Interviewer: The target is SsrA-binding protein from the Patescibacteria group: MLLATNKKAFHDYKILEKFEAGFVLTGPEVKSAKQGKIDFRGSYVIVPPNTNPQLVNCYIAPYPPALMAQKNYNPLRPRILLLNKKEINSLMGKSKNAGLTILPISIYTKHKLVKIEIALAQGKKKRDKREELKKRETERHIRRSLRQKY

The starting design is an 87-residue minibinder: SFDFAQDLLFALYTYLEGQGVKPDDVGQTLAAFMPEMEPLYDEIEARKEAAGGDEARKAELDAEYRRRGMQIKDRLIDEALAAHRAQ

Modelled complex:
Amino acid sequence: MLLATNKKAFHDYKILEKFEAGFVLTGPEVKSAKQGKIDFRGSYVIVPPNTNPQLVNCYIAPYPPALMAQKNYNPLRPRILLLNKKEINSLMGKSKNAGLTILPISIYTKHKLVKIEIALAQGKKKRDKREELKKRETERHIRRSLRQKY
Amino acid sequence: SFDFAQDLLFALYTYLEGQGVKPDDVGQTLAAFMPEMEPLYDEIEARKEAAGGDEARKAELDAEYRRRGMQIKDRLIDEALAAHRAQ
Repeated sequence: MLLATNKKAFHDYKILEKFEAGFVLTGPEVKSAKQGKIDFRGSYVIVPPNTNPQLVNCYIAPYPPALMAQKNYNPLRPRILLLNKKEINSLMGKSKNAGLTILPISIYTKHKLVKIEIALAQGKKKRDKREELKKRETERHIRRSLRQKY
Repeated sequence: SFDFAQDLLFALYTYLEGQGVKPDDVGQTLAAFMPEMEPLYDEIEARKEAAGGDEARKAELDAEYRRRGMQIKDRLIDEALAAHRAQ
């Protein structure tokens, strides 16, 4: 059962390789996720040495019926991803390449377990995006300068 | 309930961390739990489907699923702790 999809990832990135990982969630987090209360904006995967891959900056809302169990809950807490060692080593090596990042793609249930699809991804048209942002900022500054002068 | 396997996964995580097992070894133990639980789930569901309308048999199969899931968890804990103590 599909729970959430990161549609913006496909817009901003070229997907190079996908991996299915286990996703360690608390019971209340699973309930919030099943209600679609997940926000992928700003989220990414890190693969630090000597620990597990982690999804960072992924928002999962608190589940109000479980407020006592979620005392001091951080909705943006880092969350452990479960991959075999071969997959971890592959991601670690490949993510060192400039311009590559690891993004969450979708969260779903399979065999009553929560899974997450992650992807090694490259920023689309990084040069074109920089030029567009630079163009917008230049236009803003020109407009502000003209208004202030006049 | 429908989240039994996911609850076991989180319980396994919190227990091994509390025992001081290295983060990498915790993660690999959890990663091994999932492929063992998946075929167990599929087997039990197929047998429940074959039971048709026999609700007593389906309840027995649910109990078997939970018992075998707990055995998988307990074995993986024993293996992880044994490996941890050998380091």

How does it sit on the target?

Designer: It uses two helices. On the first, Leu9, Phe10 and Tyr13 cover a hydrophobic patch including target Val24, Ile80 and Leu82, while Gln6 hydrogen bonds to the target's backbone. The second runs from the target's Asn50 loop, past Leu82, to its His111 loop. All the structures are models, and every statement about binding comes from a computed assessment of the interface rather than a measurement.

Interviewer: What happens with arginine in place of the binder's Ala5 and proline in place of its Asp42?

Designer: Predicted affinity falls sharply. Ala5 rests against target Leu113 and Asp42 hydrogen bonds to target His111, but the mutant has no reliable placement. Arginine may crowd the first helix, or proline may distort the second.

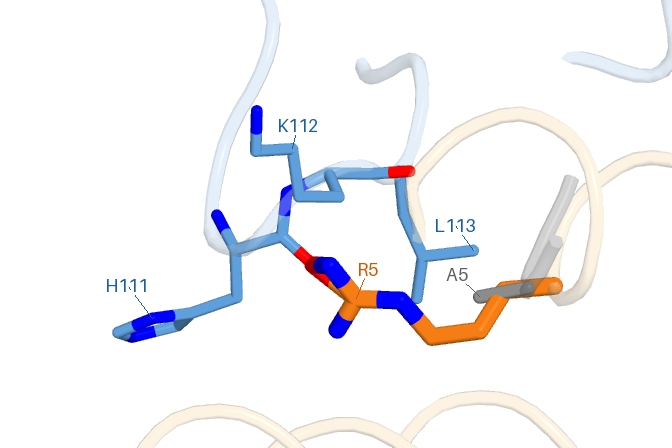
Arginine in place of Ala5 near target His111, Lys112 and Leu113, with the old side chain gray, the new one orange and target residues blue. In every panel, a dashed line is a polar contact in that particular model; only those that persist from model to model count as bonds in the text.

Interviewer: And serine in place of Gly27, in the second helix?

Designer: That scores far below the start. Glycine only grazes target Asn52 and Leu82. Serine gains a hydrogen bond to Asn52, but binder Asp24 loses contact with target Asn50, suggesting that even a small side chain here displaces the helix.

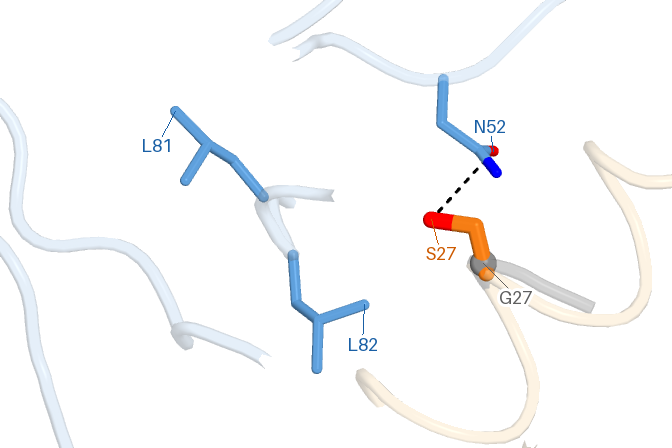
Serine in place of Gly27, near target Asn52, Leu81 and Leu82.

Interviewer: Next door, what about valine in place of Gln28?

Designer: It is expected to reduce affinity greatly. Glutamine hydrogen bonds to the backbone of target Leu83 and lies against Lys85. Valine loses the bond and hardly reaches the lysine, probably because it is too short.

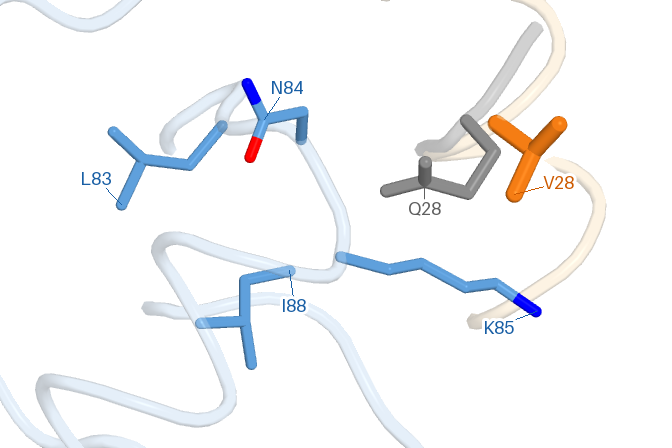
Valine in place of Gln28, near target Leu83, Asn84 and Lys85.

Interviewer: How about tryptophan in place of Asp24 with tyrosine in place of Leu30?

Designer: Predicted affinity decreases. Position 24 leaves target Asn50 and Thr51 for Lys85, Ile88 and Met92, while tyrosine keeps the target Leu82 contact and bonds to Gly22's backbone. However, binder Gln28 loses its hydrogen bond, and binder Met34 comes away from Gly22 and Leu82. The two rings seem to make their contacts at the expense of existing ones.

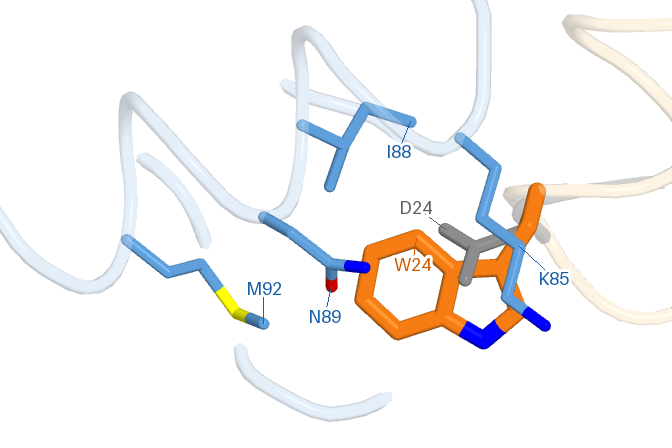
Tryptophan in place of Asp24, near target Lys85, Ile88 and Met92, with the old binder laid onto the new pose.

Interviewer: What does asparagine in place of Glu38 do?

Designer: This substitution is predicted to weaken binding. The second helix trades a salt bridge with target Lys115 for a hydrogen bond to His111, which apparently does not compensate.

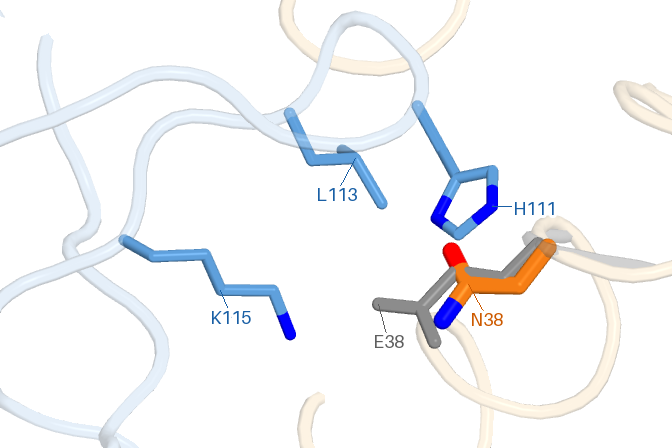
Asparagine in place of Glu38, near target His111, Leu113 and Lys115.

Interviewer: And glutamate in place of Gln28, together with arginine in place of Met37?

Designer: The mutant scores below the start. Glutamate stays against target Lys85 but cannot donate glutamine's hydrogen bond. Arginine reaches target His111 and Leu113, where methionine had no lasting contact. Among other shifts, binder Asp25 gains a salt bridge and Glu38 loses one, so neither substitution can be singled out.

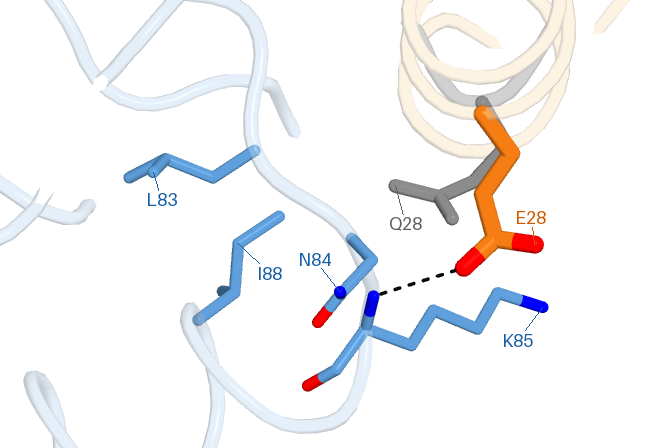
Glutamate in place of Gln28, near target Leu83, Asn84 and Lys85.

Interviewer: What about asparagine in place of Asp24?

Designer: Predicted affinity holds steady, and Asp24 stays. Both residues touch target Asn50 and bond to Thr51's backbone, so the charge appears dispensable.

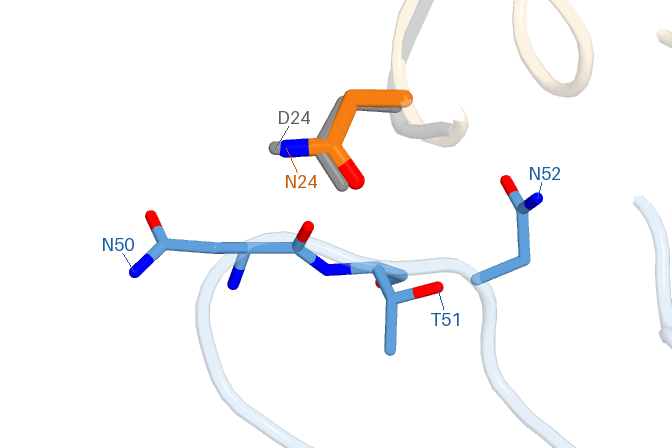
Asparagine in place of Asp24, near target Asn50, Thr51 and Asn52.

Interviewer: How does phenylalanine in place of Gln6 fare with isoleucine in place of Met34?

Designer: Predicted affinity falls steeply, and no dependable pose emerges. Gln6 bonds to the backbone of target Phe23 and Val114, which phenylalanine's ring cannot do. Flexible Met34 fits among target Gly22, Leu82, Leu113 and Lys115, where a branched residue may sit poorly. Either could be responsible.

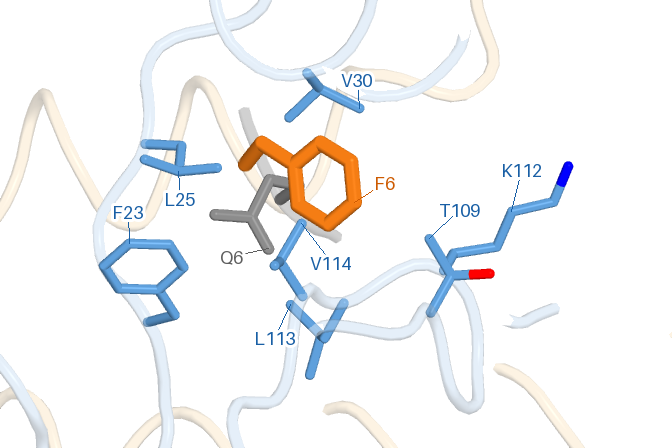
Phenylalanine in place of Gln6, near target Phe23, Leu113 and Val114.

Interviewer: And tyrosine in place of Gln28?

Designer: It scores about level with the start and is not kept. Tyrosine loses the bond to target Leu83 yet still lies against Lys85. Set beside valine, this suggests that a long, neutral side chain can manage without that bond.

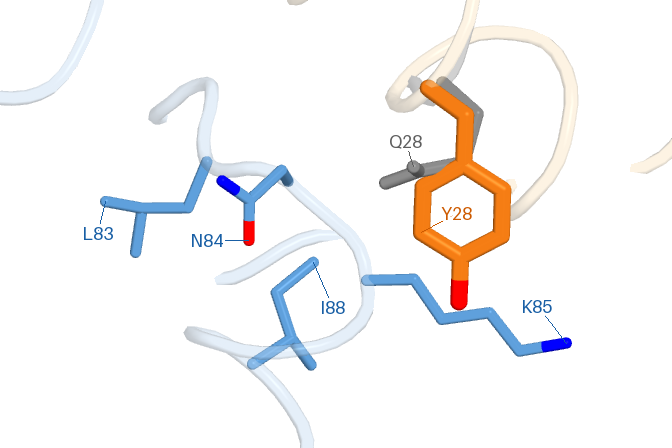
Tyrosine in place of Gln28, near target Leu83, Asn84 and Lys85.

Interviewer: What happens with proline in place of Glu38?

Designer: Predicted affinity is essentially unchanged, so Glu38 remains. Proline touches target His111 and Leu113, while the salt bridge disappears and binder Tyr41 and Asp42 let go of His111. The contacts do not explain this tolerance, especially as proline usually disrupts helices.

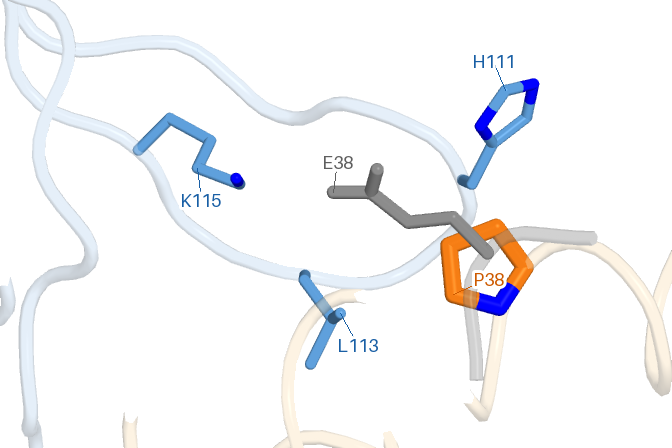
Proline in place of Glu38, near target His111, Leu113 and Lys115.

Interviewer: What about tryptophan in place of Gly27?

Designer: It is predicted to weaken binding severely, and the binder's position becomes uncertain. As with serine, the likely reason is a lack of room beside target Asn52 and Leu82.

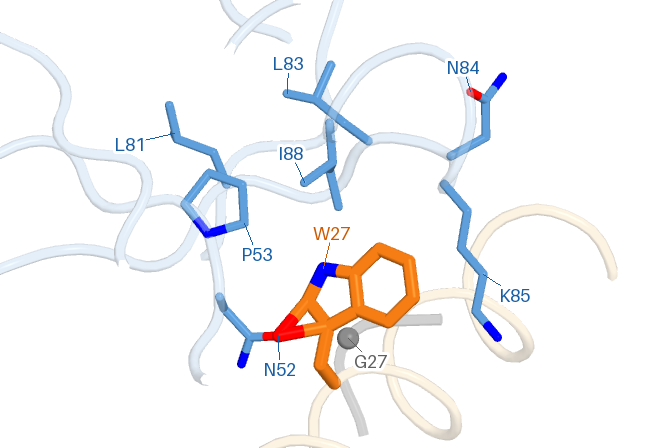
Tryptophan in place of Gly27, near target Asn52, Leu81 and Leu83.

Interviewer: And valine in place of Ala31, a turn along that helix?

Designer: Predicted affinity rises sharply, making this the best design so far. Alanine only brushes target Leu82 and Leu83, whereas valine settles against both and Asn84. Its extra methyl groups probably fill a gap, outweighing the loss of binder Asp24's bond to target Thr51.

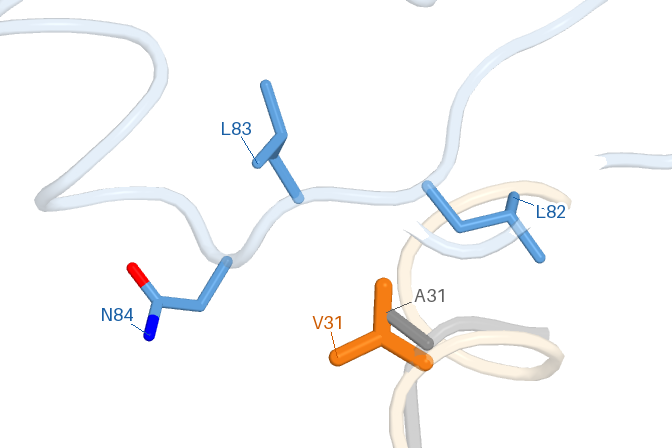
Valine in place of Ala31, near target Leu82, Leu83 and Asn84.

Interviewer: With Val31 carried forward, what does glutamine in place of Glu38 do?

Designer: It scores far below the best design so far. Like asparagine, it exchanges the target Lys115 salt bridge for a bond to His111. Binder Asp24 regains its hydrogen bond, but Gln28 loses one to target Lys85 and Asp42 loses its own to His111. Since proline is tolerated, lost charge alone cannot explain the drop.

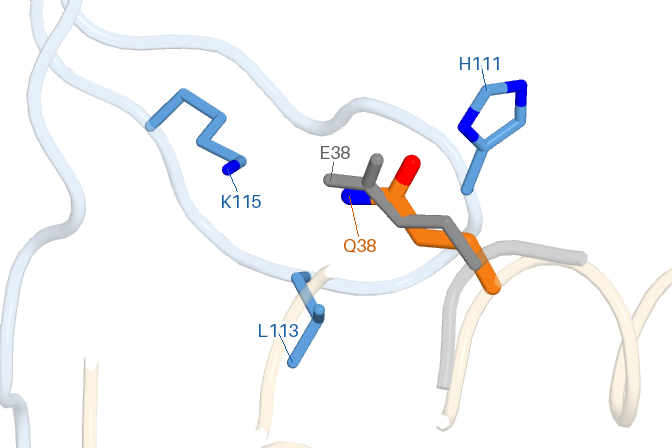
Glutamine in place of Glu38, near target His111, Leu113 and Lys115.

Interviewer: How about aspartate in place of Phe2, in the binder's opening loop?

Designer: This is expected to enhance affinity, and it is kept. In the Val31 design, phenylalanine lies against target Gly27, Pro28 and Lys31. Aspartate instead forms salt bridges with target Lys34 and Lys112, so an acid seems better suited to this lysine-rich edge.

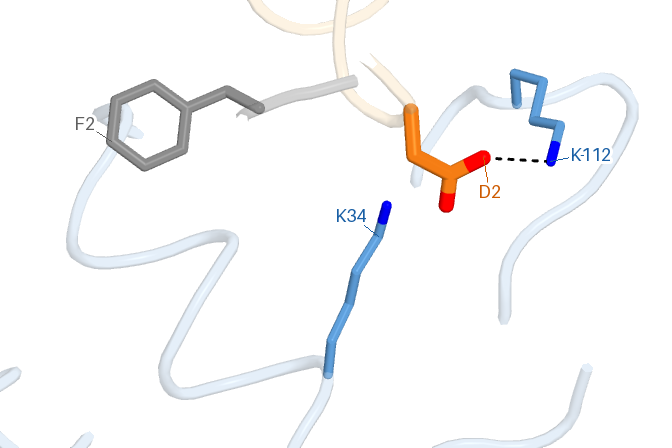
Aspartate in place of Phe2, near target Lys34 and Lys112, with the old binder laid onto the new pose.

Interviewer: And glutamine in place of Met34?

Designer: The mutant scores on a par with the best design so far, and Met34 stays. Glutamine keeps touching target Leu113, leaves Gly22 and Leu82, and bonds to Lys115. The polar gain may offset the lost packing.

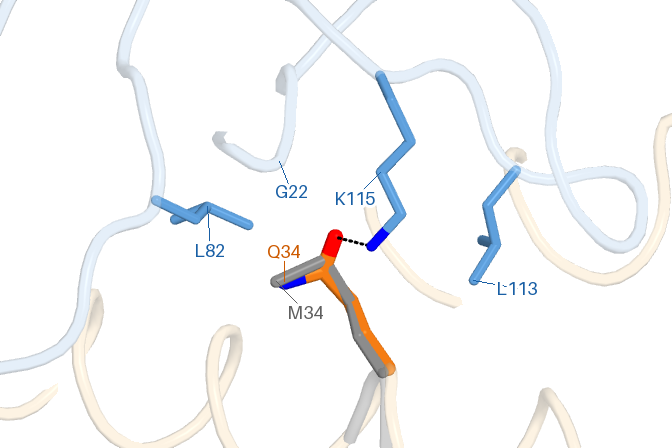
Glutamine in place of Met34, near target Gly22, Leu82, Leu113 and Lys115.

Interviewer: What about phenylalanine in place of Tyr13 with alanine in place of Leu30?

Designer: Predicted affinity increases, and both are carried forward. Phenylalanine retains target Val24 and Ile80 and adds Leu82, which position 30 still touches. Removing a hydroxyl and trimming a side chain may seat the helices more snugly on this hydrophobic patch, though the separate contributions are unknown.

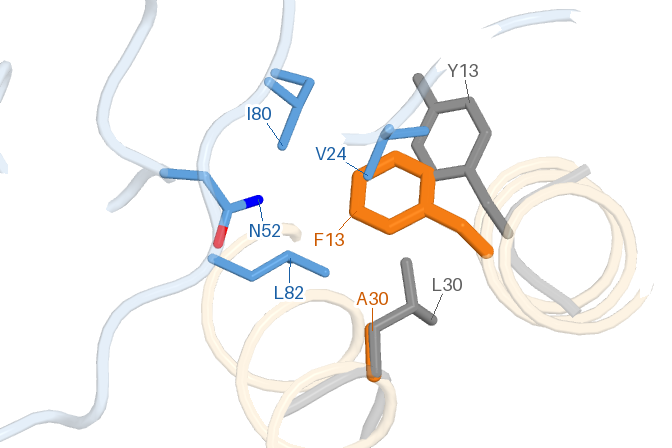
Phenylalanine in place of Tyr13 and alanine in place of Leu30, near target Val24, Ile80 and Leu82.

Interviewer: And glycine in place of Ala30 with isoleucine in place of Asp42?

Designer: Predicted affinity stays about the same, and neither is adopted. Glycine all but loses target Leu82, isoleucine replaces the hydrogen bond to target His111 with packing, and binder Phe10 leaves target Val24. The effects could be small, or they could cancel.

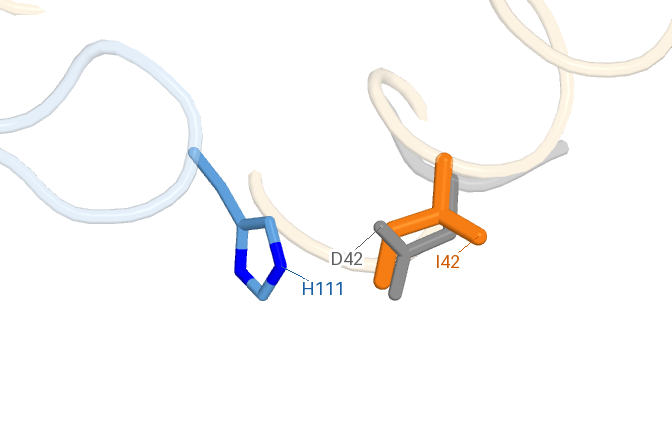
Isoleucine in place of Asp42, near target His111.

Interviewer: Which design comes out best overall?

Designer: The one carrying Asp2, Phe13, Ala30 and Val31, which scores far above the start and has a confidently predicted interface: SDDFAQDLLFALFTYLEGQGVKPDDVGQTAVAFMPEMEPLYDEIEARKEAAGGDEARKAELDAEYRRRGMQIKDRLIDEALAAHRAQ

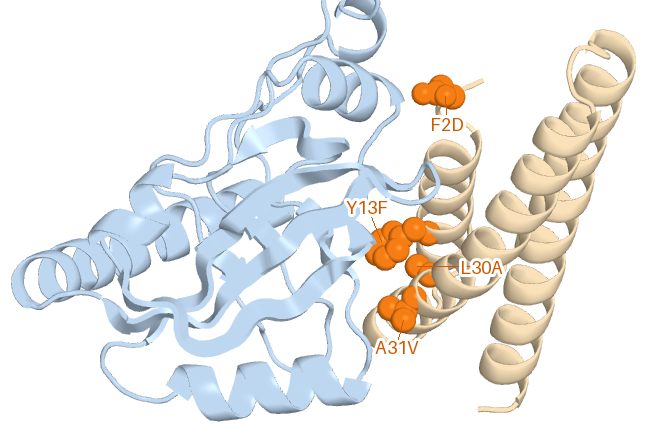
The final complex, with the target pale blue, the binder pale orange and side chains that differ from the start as orange spheres.

Interviewer: So what does this target want from a binder?

Designer: The predictions favor a closely fitted hydrophobic center around target Val24, Ile80 and Leu82, supplied by binder Leu9, Phe10, Phe13, Ala30, Val31 and Met34. Valine at 31 gives the clearest single gain, while position 34 also accepts glutamine.

Around that center, they favor acids at binder positions 2 and 3 facing the target's lysines, and a long neutral residue at 28, either glutamine or tyrosine. The best model also retains Gln6 for backbone hydrogen bonds and Glu38 opposite target Lys115.

They argue against enlarging binder Gly27, putting valine at 28, placing an amide at 38, or adding bulky rings at 24 and 30 together. An added contact is worth judging by what it displaces, since several mutants gain a hydrogen bond and still lose predicted affinity.